Q: The target is the HPr-like protein Crh: MVQQKVEVRLKTGLQARPAALFVQEANRFTSDVFLEKDGKKVNAKSIMGLMSLAVSTGTEVTLIAQGEDEQEALEKLAAYVQEEV

The starting binder is a nanobody: EVQLVESGGGVVQPGGSLRLSCAASGFTISEYWNYWYRQAAGIERELIASINNDGKIEYVDSVKGRFTISRDNSENTMYLQMNSLRAEDTGLYYCASDDVSDLELSDALEYWGQGTLVTVSS

Folding the sequences together gives this model.
């Protein structure tokens, strides 16, 4: 299991289309992937889970990956949320 | 021209049913991720149901077991069957679609309908 705290730099945060793209990318990995904010942990492969977290830009979240490709999943998803778009 | 047009809203008593439609033009609805949102007065818009391009369906807990999302690809239309309606289901219902095949956020297209009003009152 690996984890990393990251600041979300996407202009709209993890909402709407950025959230859908994040979930799509997360589903490409075989590892379990979670996102945690303020003690609430959700399945990062679930659009309902991700939307329920209501992550805005500038929010610090913890990415958690556990599985065979956990390091690659963590690195790719951390880079995704830190893009300034 | 790309459009999403909702229909099927109306006034219904508690415990009643409505079927919402979201007709898509200019793109193939089954190739996109599709959503139903609702917005009650004074509240932020809430995602309540989704169906992705692989057919995976998710619901928010408050509607699970009462609402059913579906697609008719021959009509290029998404539906939301709403049963056992409650007063708290009152609001403006939107459909939305994302083209998630394009990974560049700056070139991404996100489509929204104008909404259809659902009022649940005795």
């Amino acid at each position: 299991m690996v984890q990393q705290k990251v600041e979300v730099r996407l202009k709209t945060g993890l909402q709407a289309r950025p959230a859908a793209l994040f979930v799509q990318e997360a589903n490409r990995f075989t590892s379990d992937v979670f996102l945690e904010k303020d003690g609430k942990k959700v399945n990062a492969k679930s659009i309902m889970g991700l939307m329920s977290l209501a992550v805005s830009t500038g929010t610090e979240v913890t990415l958690i990956a556990q599985g065979e490709d956990e390091q690659e999943a963590l690195e790719k998803l951390a880079a995704y949320v830190q893009e300034e778009v | 021209e790309v459009q999403l047009v909702e229909s099927g809203g109306g006034v219904v008593q508690p415990g009643g049913s409505l079927r919402l439609s979201c007709a898509a033009s200019g793109f193939t609805i089954s190739e996109y991720w599709n959503y139903w949102y609702r917005q009650a007065a004074g509240i932020e818009r809430e995602l309540i149901a989704s169906i992705n391009n692989d057919g995976k369906i998710e619901y928010v807990d408050s509607v699970k077991g009462r609402f059913t999302i579906s697609r008719d690809n021959s009509e290029n239309t998404m539906y939301l069957q709403m049963n056992s309606l409650r007063a708290e289901d009152t609001g403006l219902y939107y459909c939305a679609s994302d083209d998630v095949s394009d990974l560049e956020l700056s070139d991404a297209l996100e489509y929204w309908g104008q909404g259809t009003l659902v009022t649940v009152s005795s």

Where do they meet?

A: Largely on Crh's helices. With each chain numbered sequentially, not by an antibody scheme, the binder's Trp33 in CDR1 rests against target Ala20, Val23 and Ile47, and its framework Leu47 against target Met48 and Met51. Glu58 in CDR2 hydrogen-bonds to target Ser46, while CDR3 lies along target Arg17, Pro18, Leu21 and Gln24. All structures and outcomes here are computed, with no experimental confirmation.

Q: What comes of giving the binder phenylalanine in place of Tyr59, glutamate in place of Asp98 and asparagine in place of Asp102?

A: The combination is predicted to be neutral, so the starting sequence remains the working design. The longer Glu98 reaches target Ala16 and hydrogen-bonds to the backbone of target Arg17, without net benefit. The other substitutions leave their contacts unchanged.

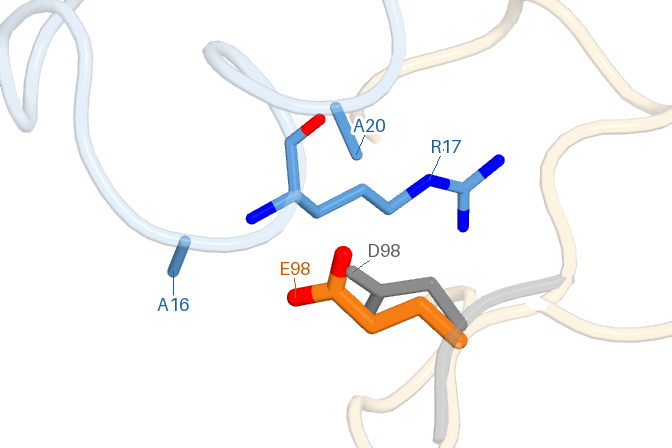
Glutamate (orange) in place of Asp98 (gray), with target Ala16, Arg17 and Ala20 in blue. Only one of the repeated predictions is pictured each time, with dashes for its possible hydrogen bonds; the text counts only contacts that most of the models share.

Q: And serine in place of Glu104, in CDR3?

A: Predicted affinity is about the same, and the substitution is not kept. Glutamate only grazes target Arg17, and serine only grazes target Leu21.

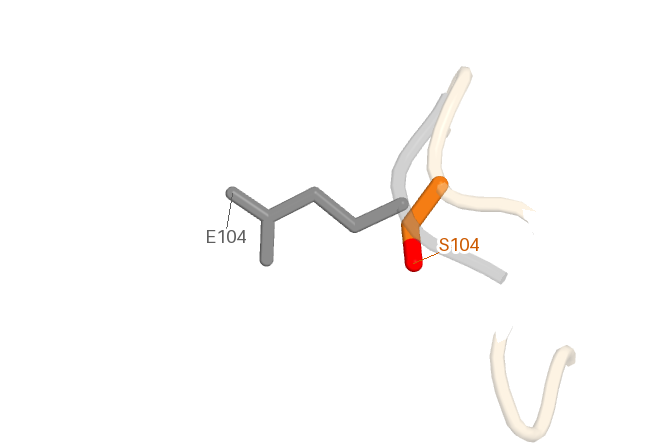
Serine in place of Glu104, with no target residue near enough to show.

Q: What about tyrosine in place of Ser50, glutamine in place of Asp98 and tyrosine in place of Glu104?

A: This trial is predicted to be damaging and is set aside. The binder can no longer be placed reliably. Ser50 sits close to target Ile47 and Met48, where a ring might cause crowding, but no single substitution can be blamed.

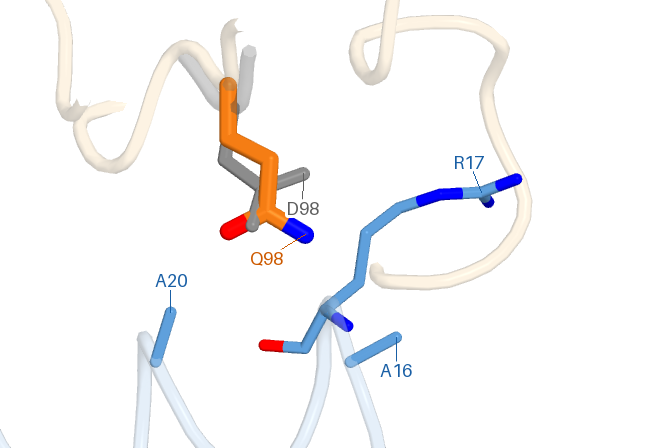
Glutamine in place of Asp98, with target Ala16, Arg17 and Ala20.

Q: How does asparagine in place of Val100 fare?

A: It is predicted to be tolerated, with no gain, so valine stays. The polar replacement still lies against target Leu21 and keeps its backbone hydrogen bond to target Gln24. Its packing on Gln24 is lost, as are binder Leu47's contact with target Met51 and backbone bonds from binder Asp99 and Asp102 to target Arg17, apparently at little cost.

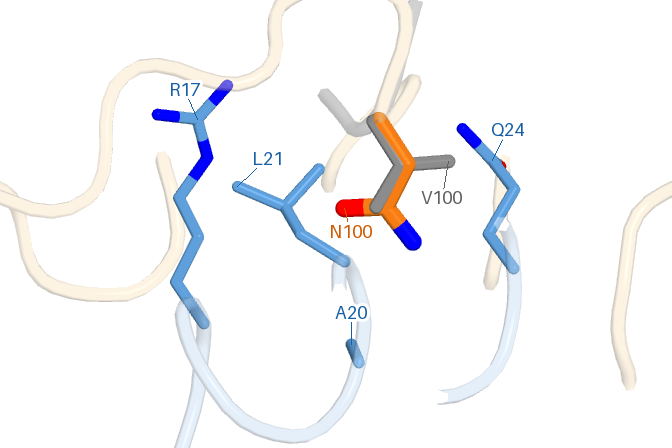
Asparagine in place of Val100, with target Arg17, Ala20, Leu21 and Gln24.

Q: And isoleucine in place of Trp33?

A: Predicted affinity is far lower, and tryptophan stays. Its broad ring spans target Ala20, Val23 and Ile47, whereas the variant has no dependable binding arrangement. Isoleucine is hydrophobic too, but probably too small to cover this patch.

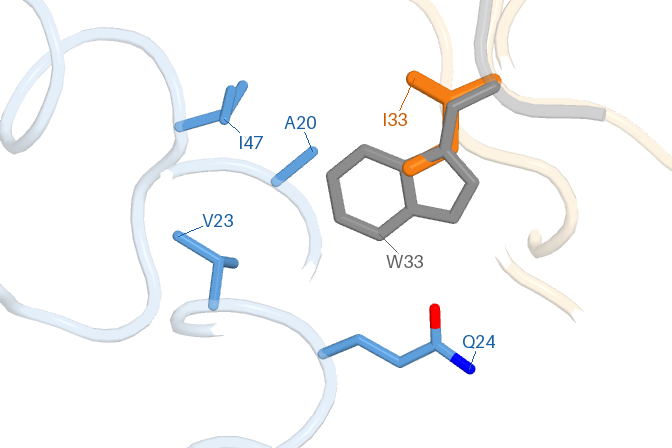
Isoleucine in place of Trp33, with target Ala20, Val23, Gln24 and Ile47.

Q: What happens with valine in place of Asp98, phenylalanine in place of Leu103 and serine in place of Glu104?

A: Together they are predicted to be advantageous, and all enter the working design. Val98 contacts target Ala16 as well as Arg17, and the backbone of Ser104 hydrogen-bonds to that arginine. Leu103 only brushes the target, and Phe103 finds no stable partner here. Elsewhere, binder Tyr35 now packs against target Ala16 and bonds to its backbone, and Val100 reaches target Ala20. A nonpolar residue at 98 may seat the loop better, but the credit cannot be divided, and serine alone is neutral in its earlier trial.

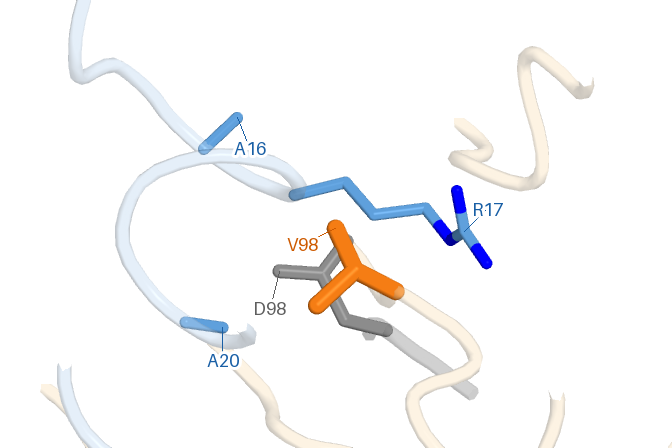
Valine in place of Asp98, with target Ala16, Arg17 and Ala20.

Q: What does aspartate in place of Glu58 do?

A: It is predicted to be deleterious and is dropped. Glutamate hydrogen-bonds to target Ser46 and the backbone of target Ile47, while aspartate retains only packing against target Met48. The charge is the same, so the shorter reach is the likely cause.

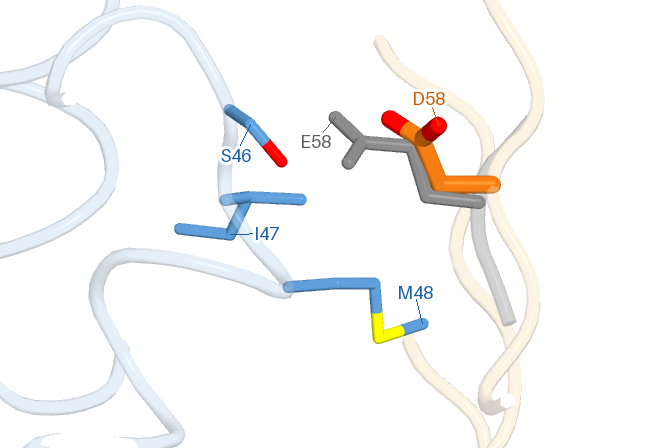
Aspartate in place of Glu58, with target Ser46, Ile47 and Met48.

Q: And tyrosine in place of Glu110, in CDR3?

A: Predicted affinity is lower, so glutamate remains. Glu110 lies against target Arg17 and hydrogen-bonds to its backbone, but tyrosine makes no lasting contact. Binder Tyr35 and Val98 also lose target Ala16, although Phe103 gains target Leu21. The carboxylate may therefore help position its neighbours.

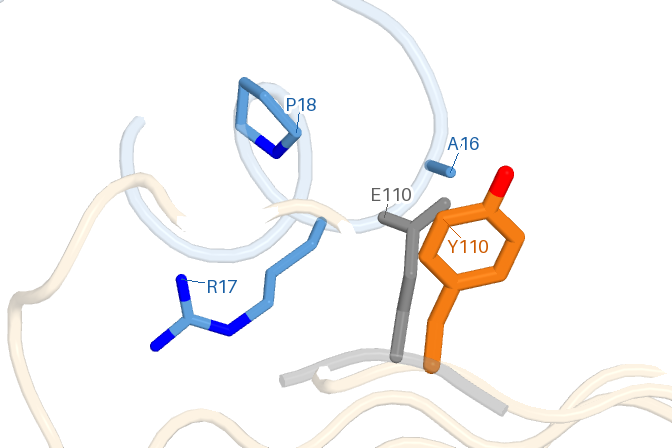
Tyrosine in place of Glu110, with target Ala16, Arg17 and Pro18.

Q: What about glycine in place of Leu109?

A: This is predicted to be beneficial and joins the working design. Leucine rests against target Arg17 and glycine hardly reaches it, so the contacts do not explain the gain. Glycine's flexibility might let CDR3 settle more comfortably.

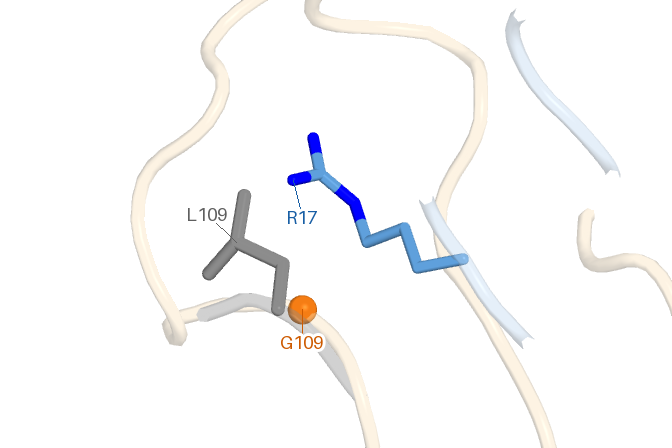
Glycine in place of Leu109, with target Arg17.

Q: How does tryptophan in place of Glu58 fare?

A: It is predicted to be severely damaging and is discarded. No trustworthy complex emerges. A bulky ring cannot accept hydrogen bonds from target Ser46 and the Ile47 backbone as glutamate can, and it probably crowds them.

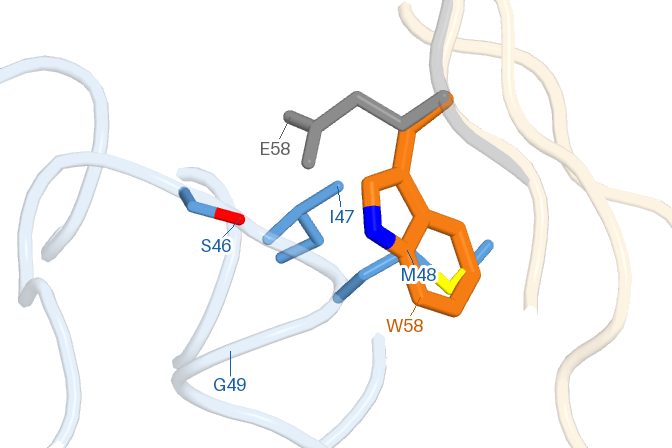
Tryptophan in place of Glu58, overlaid on the earlier design's pose, with target Ser46, Ile47, Met48 and Gly49.

Q: And alanine in place of Val98, tyrosine in place of Phe103 and aspartate in place of Ala108?

A: Predicted affinity is lower, and none is kept. Ala98 loses target Ala16. Phe103 by now lies against target Leu21, Glu25 and Tyr80; tyrosine gives up Tyr80 and hydrogen-bonds to target Gln24 and Glu25. Asp108 adds a backbone bond to target Arg17. The new polar contacts may not repay the lost packing, though the trial isolates no cause.

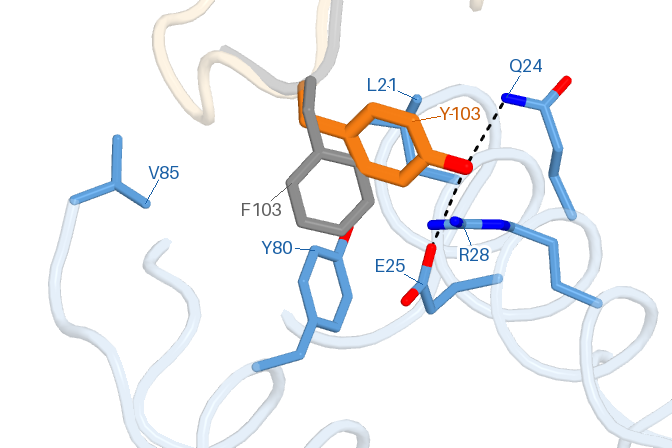
Tyrosine in place of Phe103, with target residues including Leu21, Gln24, Glu25 and Tyr80.

Q: What comes of tyrosine in place of Asp107?

A: It is predicted to be neutral, leaving the working design as it is. Aspartate has no consistent partner, whereas tyrosine leans on target Arg17 and bonds to it through its backbone. Binder Leu105 gains target Pro18, but Ser106 loses its bond to Arg17 and Glu110 its packing there, so the changes may cancel.

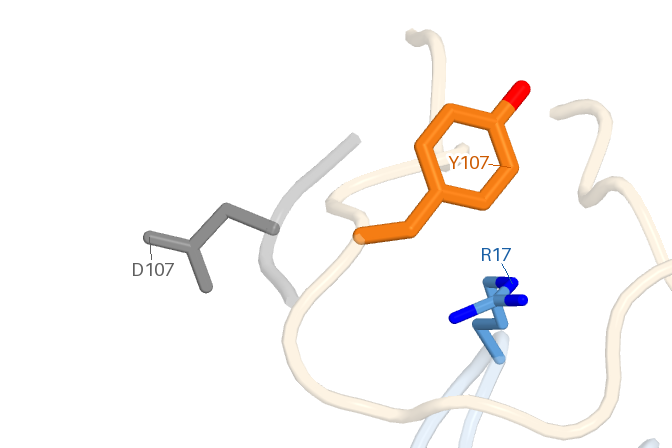
Tyrosine in place of Asp107, with the old binder overlaid on the new pose beside target Arg17.

Q: And methionine in place of Phe103?

A: The substitution is predicted to be tolerated, but phenylalanine stays. Methionine keeps target Leu21 and Tyr80 and loses Glu25, suggesting that hydrophobic contact matters more here than an aromatic ring.

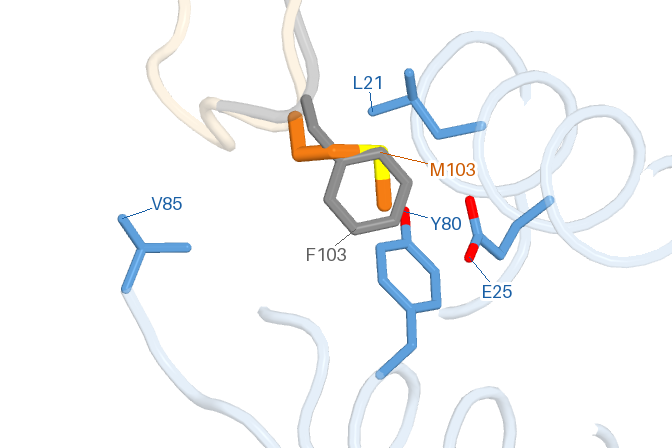
Methionine in place of Phe103, with target Leu21, Glu25, Tyr80 and Val85.

Q: What about glycine in place of Asp107?

A: Predicted affinity is higher, and glycine is carried forward. Its backbone hydrogen-bonds to target Arg17, while those of binder Asp102 and Ser106 let go. Binder Leu105 trades target Leu10 for Arg17 and Pro18, and Phe103 reaches target Lys76. Tyrosine at 107 also makes a backbone bond and removes the charge without benefit, so glycine's conformational freedom is a likelier explanation.

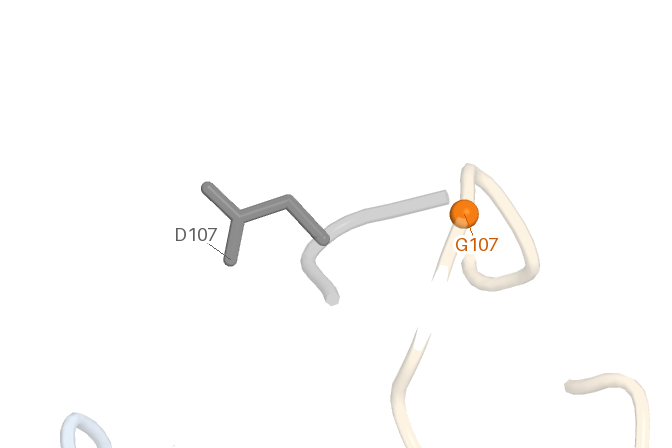
Glycine in place of Asp107, with the old binder overlaid on the new pose and no target residue near enough to show.

Q: What does aspartate in place of Glu110 do?

A: It is predicted to be strongly deleterious, so glutamate stays. Aspartate still touches target Arg17 but loses the hydrogen bond to its backbone, and binder Leu105 and Gly107 also release that arginine. Tyrosine loses the same bond, which suggests that this position needs a carboxylate with glutamate's reach.

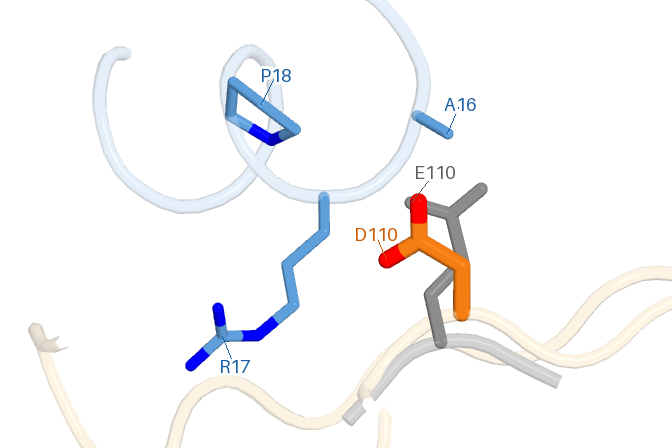
Aspartate in place of Glu110, with target Ala16, Arg17 and Pro18.

Q: And threonine in place of Asn53, in CDR2?

A: It is predicted to be advantageous and is kept. Either residue only skims target Gln24, so the contacts offer no explanation.

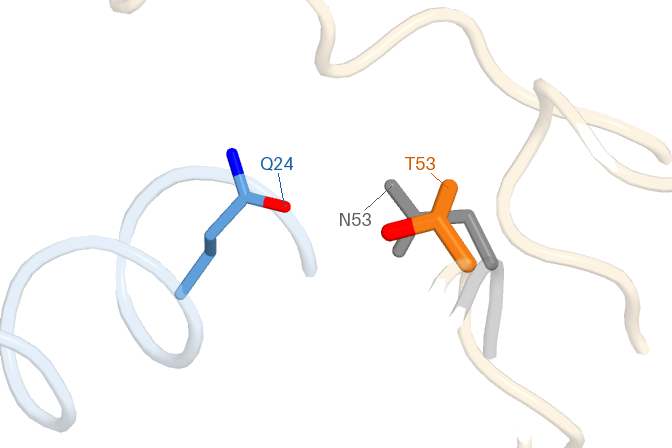
Threonine in place of Asn53, with target Gln24.

Q: Which design comes out best overall?

A: The one carrying Thr53, Val98, Phe103, Ser104, Gly107 and Gly109: EVQLVESGGGVVQPGGSLRLSCAASGFTISEYWNYWYRQAAGIERELIASINTDGKIEYVDSVKGRFTISRDNSENTMYLQMNSLRAEDTGLYYCASVDVSDFSLSGAGEYWGQGTLVTVSS

Its predicted affinity is far higher than the starting binder's, and its interface is modelled with confidence.

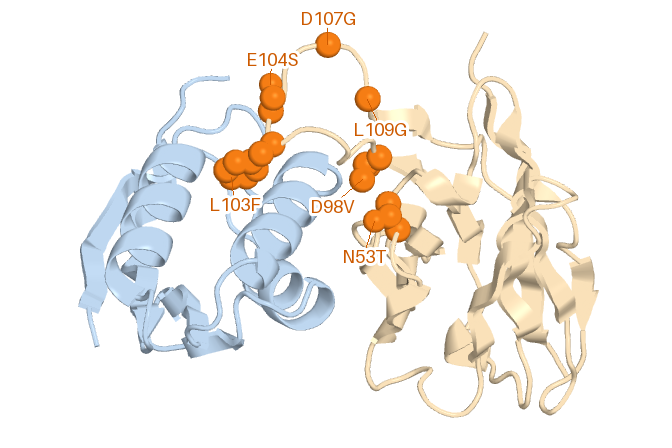
The final complex, with the target pale blue, the binder pale orange and the substituted side chains as orange spheres.

Q: What does this target want from a binder?

A: The predictions favor three anchors: a broad ring at binder position 33 over target Ala20, Val23 and Ile47, a glutamate at 58 bonding to target Ser46 and the Ile47 backbone, and a glutamate at 110 bonding to the backbone of target Arg17.

They also favor a CDR3 that surrounds that arginine with backbone hydrogen bonds and has glycines at 107 and 109. Nonpolar contacts complete the modelled interface: binder Leu47 on target Met48 and Met51, binder Tyr35 and Val98 on target Ala16, and binder Phe103 and Leu105 on target Leu21 and Tyr80. Methionine serves about equally at 103, and the gain from Val98 and Phe103 is seen only in combination with Ser104.

The predictions argue against shrinking Trp33, and against shortening either anchoring glutamate or exchanging it for an aromatic residue.